# Reading a minibinder's interface with nucleoside diphosphate kinase

The target is nucleoside diphosphate kinase from Candidatus Methanosuratincola: MIERTFSMIKPDAVLRGLVGEVISRIEKKGLKIVGMRMIRVSEDQASRLYAVHREKPFYGELVSFIRSAPVVVMAIEGESAVLVMRRLIGSTDAKEASPGTVRGDFSCSKSMNVIHASDSVENAQKELAIFFGEGDLLAYDRLDAKWVA

The starting design is an 88-residue minibinder: GEEDELDEAERELVELLEEIGSSDKEQQEKNQERFRKLVRKNTDPENQKIIAEALDEFAATRGSSLGEDIMDFLVRFLVRAVRERRRR

Structure prediction before any mutation:
């Protein structure tokens, strides 16, 4: 069964010019991008993304940051896409951040996270629904699908 | 001040926060005690509450993408909070 996940290139990574590099790594891993939008996160989208923390004193800072510059949101498809994307982006923990992961190569003290990837299939479904409608996700076959599956 | 660079106290706090993010639970409690002590010394009470609530929520969301966002917030906010105390 085809698994879908959500990812977002965060405002700091966009301003650092990392968008193309991140997209390239996802595609070269063999994952299929089935939706992609450069947007400014709306107040409604941010409130849905951080709903669990709405009453926390740091909520406003989370919302302000995610809305501070454009982001690139992506719907990504592939076998075990949630786990594969989490491994591809790597750990925010400097001791565990492997060279070759997005965070291992590009995180720094002022830009530690760089990219969001859903941590479970359930959260992927919720996060995709915030940023994409049903008609926004596109069906197609990569020519190398039999090699990367 | 040196707005572009961390001073010694700021660096120690950021380093402790990064170590708290690691998965070593025994060292994590010791680092949290030291971290909270330094936060009390170097920040205003209003910011202490924000930092404490964020750290508690990070602990509850460890390993998730929400926890990653909270830690990223904490690193950015901590330096600002220390500098606000010094200006007041």
């Amino acid at each position: 069964m085809i698994e879908r996940t959500f990812s977002m290139i965060k405002p700091d990574a966009v301003l650092r010019g990392l968008v193309g590099e991140v997209i390239s790594r996802i595609e070269k891993k063999g994952l299929k991008i089935v939706g992609m939008r450069m947007i400014r996160v709306s107040e409604d989208q941010a409130s849905r993304l951080y709903a669990v923390h709405r009453e926390k004193p740091f909520y406003g800072e989370l919302v302000s940051f995610i809305r501070s510059a454009p982001v690139v949101v992506m719907a990504i498809e592939g076998e075990s896409a949630v786990l594969v994307m989490r491994r591809l982006i790597g750990s925010t923990d400097a001791k565990e951040a492997s060279p070759g992961t997005v965070r291992g190569d590009f995180s720094c003290s002022k830009s530690m996270n760089v990219i969001h990837a859903s941590d479970s299939v359930e959260n992927a479904q919720k996060e995709l629904a915030i940023f994409f409608g049903e008609g926004d996700l596109l069906a197609y076959d990569r020519l190398d699908a039999k090699w990367v599956a | 001040g040196e707005e572009d660079e961390l001073d010694e106290a700021e660096r120690e706090l950021v380093e402790l926060l990064e170590e708290i993010g690691s998965s070593d639970k025994e060292q994590q409690e010791k680092n949290q005690e030291r971290f909270r002590k330094l936060v009390r010394k170097n920040t205003d009470p209003e910011n202490q509450k924000i930092i404490a609530e964020a750290l508690d929520e990070f602990a509850a969301t460890r390993g998730s993408s929400l926890g990653e966002d909270i830690m990223d917030f904490l690193v950015r906010f901590l330096v600002r909070a220390v500098r606000e105390r010094r200006r007041r």

The site on the target combines a helical face, including Tyr50, His53 and Phe58, with charged residues such as Lys10, Arg86 and Arg103 and a loop around Met112. The starting binder meets it mainly through helices 3 and 4. All structures and binding effects here are predictions drawn from modelled interfaces, not measurements.

Each variant carries mutations in the binder and is compared with its parent, the best design up to that point.

## Glu57→Ala

Problem: Glu57, in binder helix 3, lies against target His53 and Phe58 and forms a salt bridge with Lys56. What happens when it shrinks to alanine?

Solution: The variant underperforms in silico. Ala57 keeps only the Phe58 contact. Losing both reach and charge probably outweighs the polar contacts gained along helix 4.

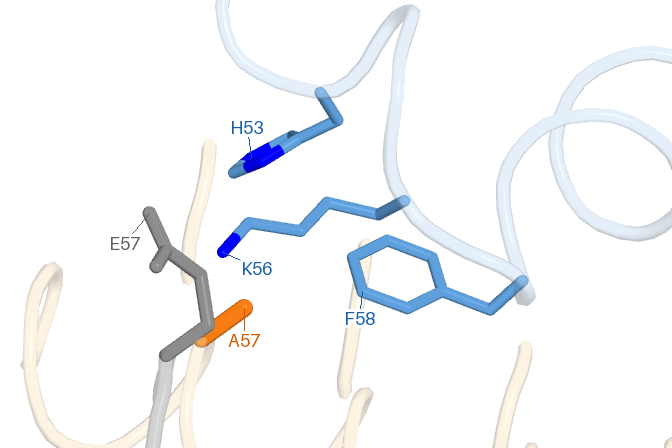
Glu57→Ala beside target His53, Lys56 and Phe58, with the old side chain gray, the new one orange and target residues blue. Throughout, dashed lines are the polar contacts of just the one model drawn; some don't hold up in repeat predictions, and the text doesn't count them.

## Asp72→Ile and Val75→Leu

Problem: In helix 4, Asp72 touches target Asn113 and Val75 touches Met112. How does a greasier pair fare?

Solution: It underperforms the parent in silico. Ile72 adds target Thr92 and Ser111, while Leu75 trades Met112 for Lys110 and Ser111. These polar neighbours may reward hydrophobic bulk poorly, though neither mutation is tested alone.

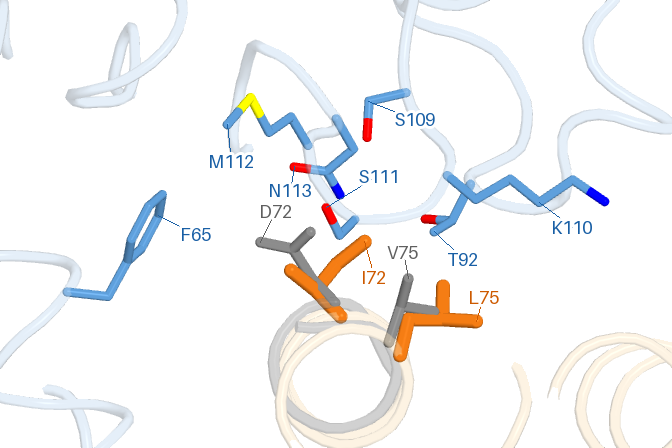
Asp72→Ile and Val75→Leu near target Thr92, Lys110, Ser111, Met112 and Asn113.

## Glu53→Gln and Phe73→Leu

Problem: Binder Glu53 rests on target Pro57, and Phe73, in helix 4, on Phe58 and Glu61. What follows from removing a charge and a ring?

Solution: In silico, the variant underperforms by a wide margin. Both replacements keep those partners, and Leu73 adds target Leu62, so the contacts offer little explanation. Leucine may fit less snugly than a flat ring, but Gln53 could also be responsible.

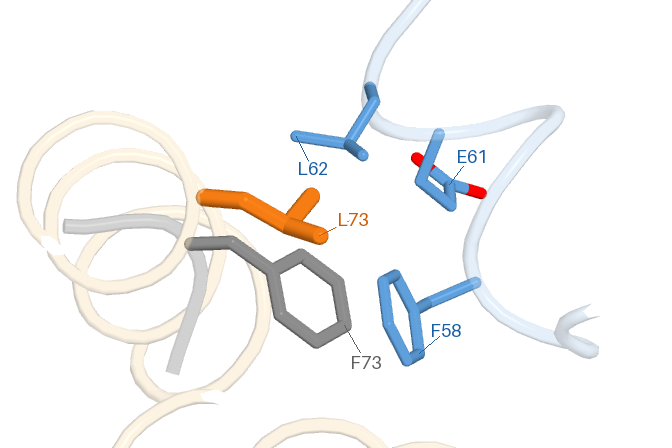
Phe73→Leu with target Phe58, Glu61 and Leu62.

## Asp69→Asn

Problem: Asp69, in helix 4, forms a salt bridge with target Lys10 and hydrogen bonds with Tyr50 and Asn113. Can a neutral amide of similar size stand in?

Solution: Asparagine underperforms in silico. It still leans on target Tyr50, but the salt bridge and hydrogen bonds vanish. Since the shape hardly changes, the carboxylate is probably what matters.

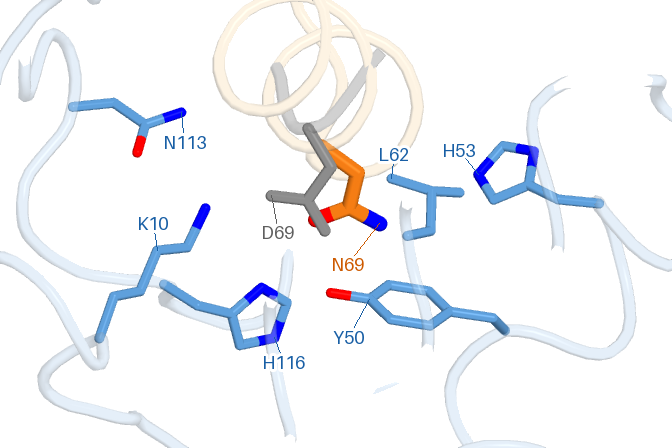
Asp69→Asn among target Lys10, Tyr50, Asn113 and His116.

## Asp69→Tyr

Problem: What if a large aromatic residue takes Asp69's place between target Lys10, Tyr50 and Asn113?

Solution: This variant underperforms heavily in silico. Tyr69 contacts target Lys10, Leu49, Tyr50 and His116, hydrogen-bonding to the histidine, while binder Gly63 loses its backbone bond to Arg86. Extra surface apparently cannot replace the charge, and the bulk may displace neighbours.

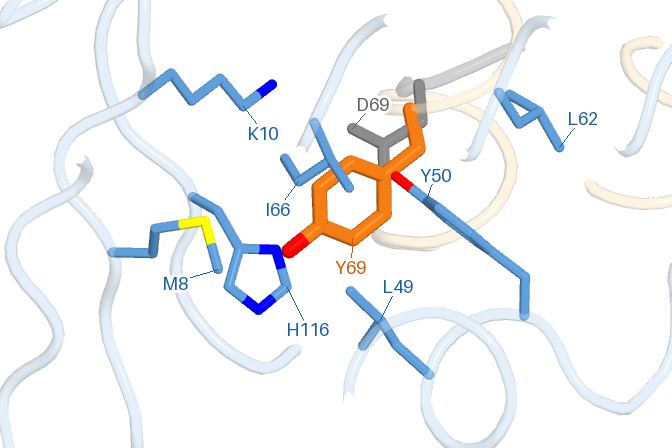
Asp69→Tyr with target Lys10, Leu49, Tyr50 and His116.

## Ser64→Asp and Ser65→Tyr

Problem: Binder loop residue Ser64 grazes target Arg86 and Asp119. Ser65, in helix 4, hydrogen-bonds to Asp119 through both backbone and side chain. How do an acid and a ring compare?

Solution: Together they greatly underperform in silico. Asp64 sits near the like charge of target Asp119. Tyr65 reaches His116 and Glu127 but keeps only the backbone bond, and binder Gly63 releases Arg86. Repulsion and lost hydrogen bonding may both contribute.

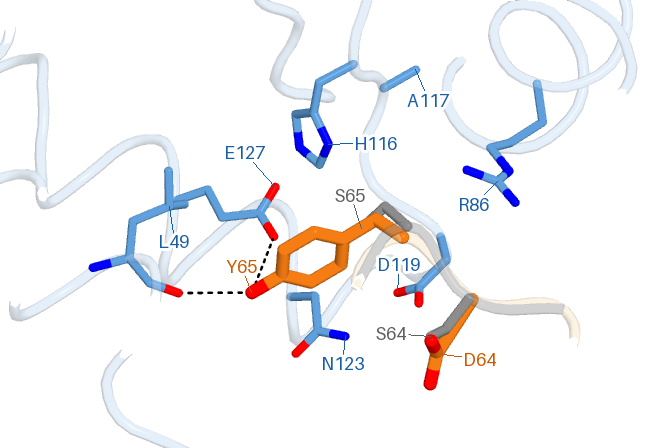
Ser64→Asp and Ser65→Tyr near target Arg86, His116, Asp119 and Glu127.

## Phe73→Gln and Arg76→Asp

Problem: Binder Phe73 covers target Phe58 and Glu61, while Arg76, a turn further along, lies on Phe65. What do smaller polar residues do here?

Solution: The variant severely underperforms in silico. Its placement on the target is too uncertain to read contacts from. Stripping nonpolar cover from the target's aromatic patch is a plausible cause.

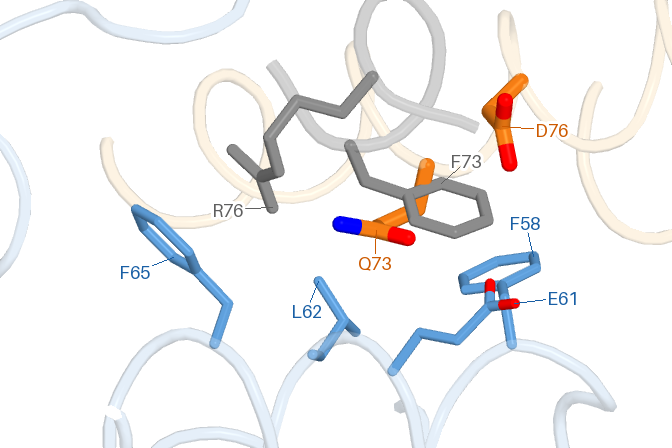
Phe73→Gln and Arg76→Asp with target Phe58, Glu61, Leu62 and Phe65.

## Leu66→Gln

Problem: Leu66, early in helix 4, nestles against target Tyr50 and His53. How does a polar side chain fare there?

Solution: Glutamine outperforms leucine in silico, and this variant becomes the parent. Gln66 hydrogen-bonds to target His53 and the backbone of Leu49. Its amide likely satisfies polar groups that leucine could only cover.

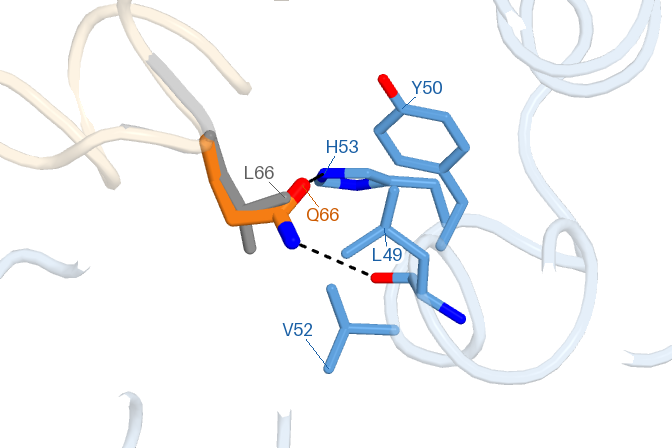
Leu66→Gln beside target Leu49, Tyr50, Val52 and His53.

## Arg11→Asp and Arg76→Tyr

Problem: Arg11, in helix 1, has no lasting contact with the target, and Arg76 lies on target Phe65. What comes of replacing both?

Solution: The pair outperforms the parent in silico, so both mutations are carried forward with Gln66. Asp11 and binder Glu10 form salt bridges with target Lys110, and Tyr76 rests on Phe65 and Ser68. Reversing a charge near the lysine may help draw helix 1 in, although the two mutations share the result.

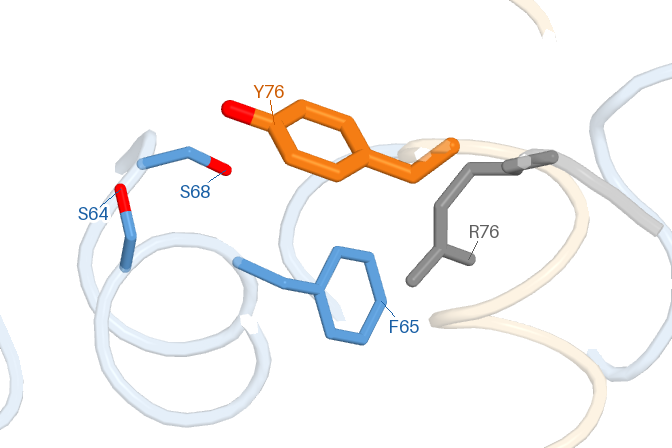
Arg76→Tyr with target Ser64, Phe65 and Ser68.

## Glu18→Gln

Problem: Glu18, in helix 1, touches target Met112. What is the effect of neutralizing it?

Solution: The variant ties in silico, and the parent stays. Gln18 keeps Met112 and hydrogen-bonds to the backbone of target Cys108 and Ser109. Those bonds may merely replace ones made with water.

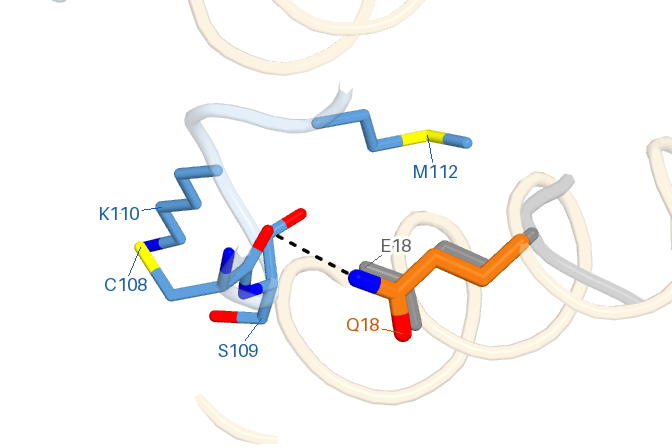
Glu18→Gln near target Cys108, Ser109, Lys110 and Met112.

## Ser22→Arg and Glu53→Phe

Problem: Binder loop residue Ser22 brushes target Asp93, and Glu53 rests on Pro57. How do larger side chains compare?

Solution: In silico the result is about level, so neither is kept. Arg22 forms a salt bridge with target Asp93 but also approaches the positive Lys95, and these effects may cancel. Phe53 simply retains Pro57.

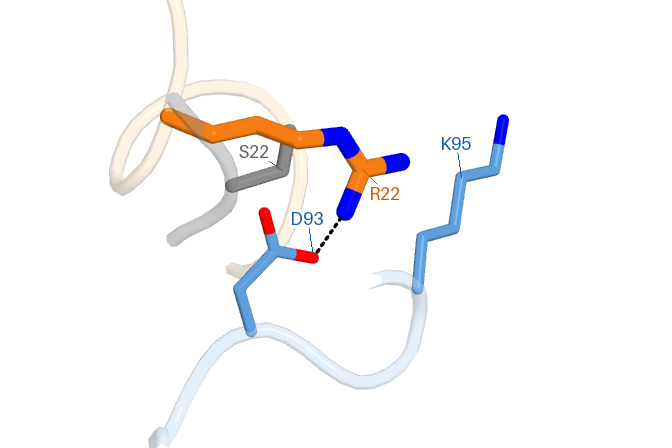
Ser22→Arg with target Asp93 and Lys95.

## Lys49→Asp and Glu68→Gln

Problem: Lys49, in helix 3, touches target Pro57. Glu68, in helix 4, pairs with target Arg86 and Arg103 and contacts Thr92 and Asn113. What happens when both charges change?

Solution: The variant underperforms sharply in silico. Asp49 has no stable partner, and Gln68 only skims target Lys10, Thr92 and Asn113. Losing the arginine salt bridges is the likeliest cause, though Asp49 may contribute.

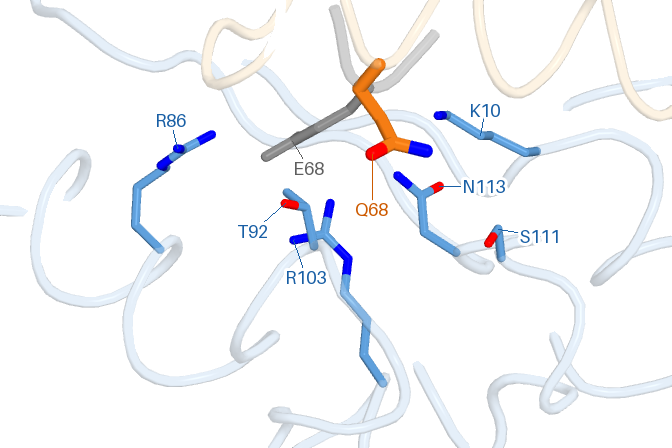
Glu68→Gln among target Lys10, Arg86, Thr92, Arg103 and Asn113.

## Glu57→Phe and Asp69→Met

Problem: In this parent, Glu57 engages target His53, Lys56 and Phe58, while Asp69 bonds with Lys10, Tyr50 and His116. Can hydrophobic residues fill these roles?

Solution: They underperform by a large margin in silico. Phe57 touches only target His53, and Met69 lies against Leu49, Tyr50 and His116. Both lose their salt bridges and hydrogen bonds, a likely cost given the earlier single mutations at these positions.

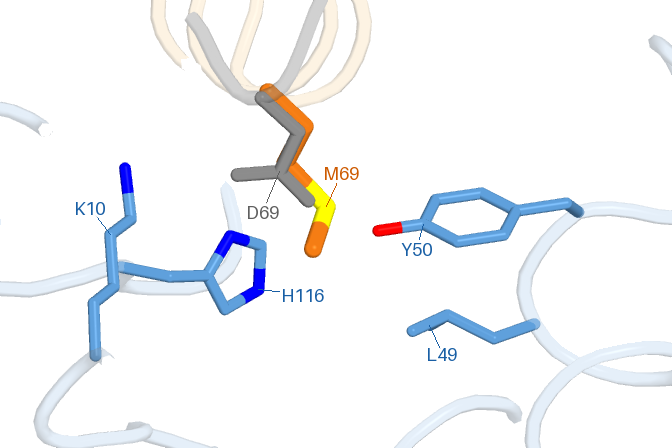
Asp69→Met with target Lys10, Leu49, Tyr50 and His116.

## Tyr76→Ala

Problem: Binder Tyr76 lies across target Phe65 and Ser68. What does removing its ring do?

Solution: Alanine roughly matches tyrosine in silico, and the parent is retained. Ala76 still touches target Phe65, so the ring seems dispensable. The earlier gain may owe more to Asp11, or to removing Arg76.

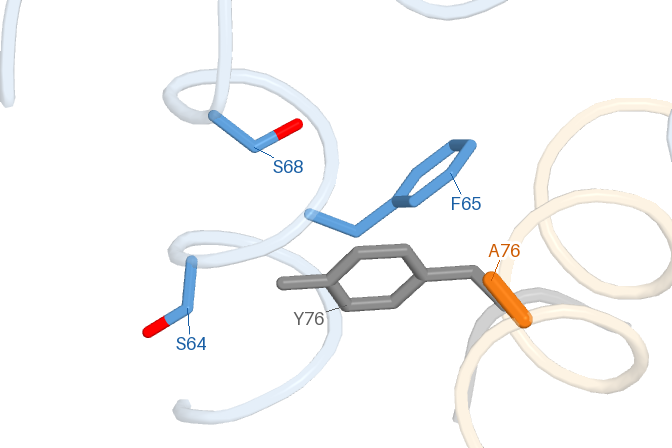
Tyr76→Ala beside target Ser64, Phe65 and Ser68.

## Ile50→Thr and Glu53→Gln

Problem: In helix 3, Ile50 now contacts target Phe58, and Glu53 contacts Pro57. How do threonine and glutamine fare?

Solution: This combination markedly underperforms in silico. Both keep their partners, but binder Glu57 loses hold of target His53. Threonine may suit the Phe58 ring poorly. Gln53 has also appeared in another large drop, yet the charge cannot be the whole story, since Phe53 was tolerated alongside Arg22.

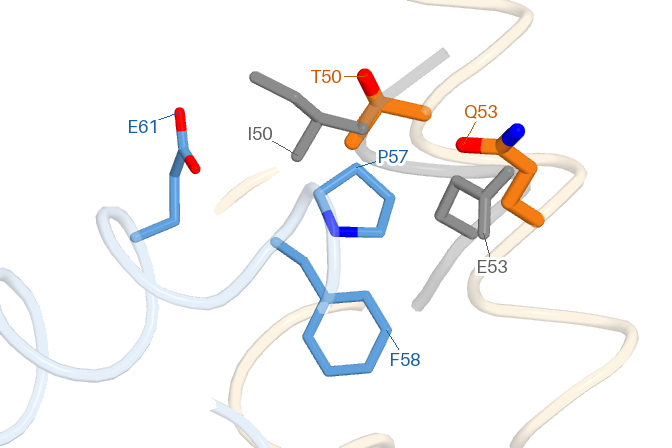
Ile50→Thr and Glu53→Gln near target Pro57, Phe58 and Glu61.

## Val79→Tyr and Arg83→Gln

Problem: Late in helix 4, Val79 touches target Lys110, and Arg83 holds a like charge near it. What follows from enlarging one and neutralizing the other?

Solution: In silico, the variant underperforms badly. Neither new residue keeps a consistent contact, and binder Glu10 and Val14 lose target Lys110, while Glu18 loses Met112. Tyrosine may disturb how helix 1 sits, outweighing any relief from repulsion.

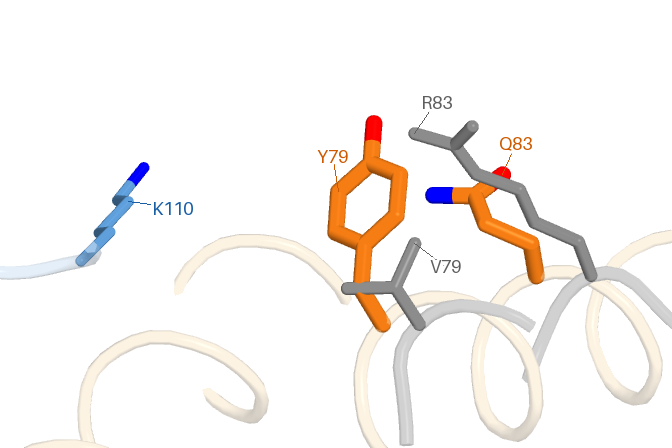
Val79→Tyr and Arg83→Gln with target Lys110.

## Ser23→Lys and Asp69→Gln

Problem: Binder loop residue Ser23 just reaches target Asp93, while Asp69 bonds with Lys10, Tyr50 and His116. How do a lysine and a longer amide compare?

Solution: The pair underperforms steeply in silico. Lys23 finds no regular partner. Gln69 preserves the hydrogen bonds to target Tyr50 and His116 but not the Lys10 salt bridge, and binder Gln66 slips from Leu49 and Tyr50. Missing charge again seems the likely problem, though Lys23 is not tested alone.

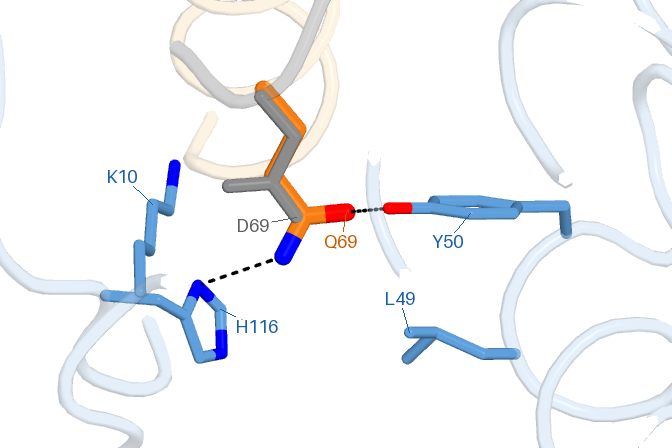
Asp69→Gln among target Lys10, Leu49, Tyr50 and His116.

## Val14→Thr and Ser23→Ala

Problem: Val14, in helix 1, leans on target Lys110, and Ser23 grazes Asp93. What do these small swaps do?

Solution: The variant underperforms in silico. Both contacts persist, but binder Val79 leaves target Lys110. Threonine may cradle the lysine's carbon chain less well, although the contacts leave the cause open.

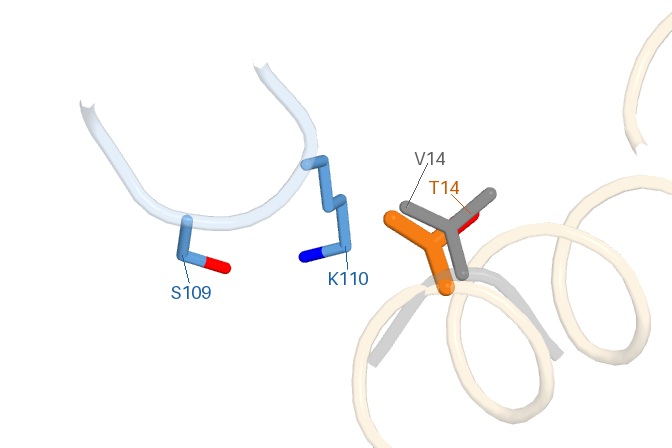
Val14→Thr near target Ser109 and Lys110.

## Phe73→Trp

Problem: Binder Phe73 now sits among target Phe58, Glu61, Leu62 and Phe65. How does a larger ring fare?

Solution: Tryptophan underperforms phenylalanine in silico. It touches the same residues, while binder Gln66 loses target Tyr50 and Met71 loses Met112. The patch may already be full, so that extra bulk shifts helix 4.

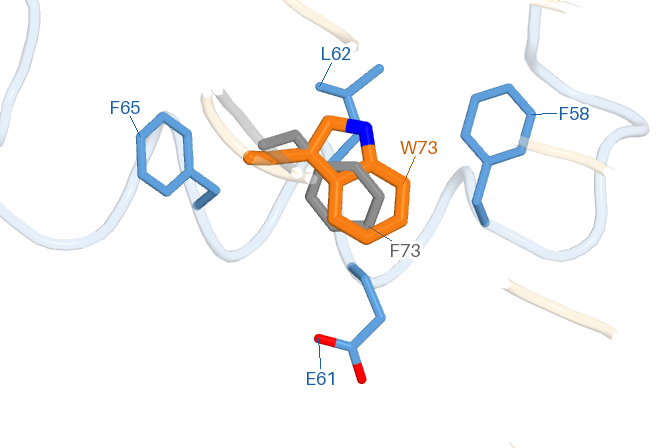
Phe73→Trp with target Phe58, Glu61, Leu62 and Phe65.

## What this target wants from a binder

The best design carries Arg11→Asp, Leu66→Gln and Arg76→Tyr. It outperforms the starting design in silico, and its interface is modelled with confidence.

Its sequence is: GEEDELDEAEDELVELLEEIGSSDKEQQEKNQERFRKLVRKNTDPENQKIIAEALDEFAATRGSSQGEDIMDFLVYFLVRAVRERRRR

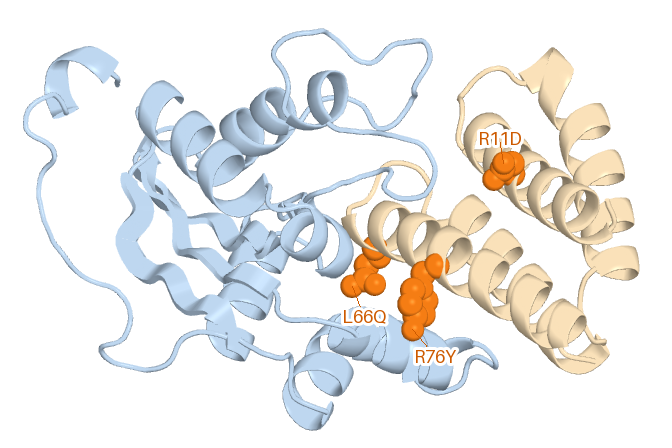
The final complex, with the target pale blue, the binder pale orange and side chains that differ from the start as orange spheres.

The predictions favor acidic side chains facing the target's positive charges. The clearest cases are binder Asp69 at target Lys10 and Glu57 at Lys56 and His53. Paired mutations suggest the same for Glu68 at Arg86 and Arg103, and for Asp11 at Lys110. Binder position 66 prefers glutamine, which hydrogen-bonds to target Leu49 and His53.

At binder position 73, phenylalanine is the favored fit for the patch around target Phe58 and Phe65. Less directly, the results support keeping Ile50 against target Phe58, Val14 and Val79 against Lys110, and Ser65 bonded to Asp119. Binder positions 18 and 76 appear more forgiving.

The predictions argue against neutralizing the central acids, placing an acid beside target Asp119, or adding bulk at binder positions 69, 73 and probably 79. Matching charge and size appears to count for more than simply touching more of the target.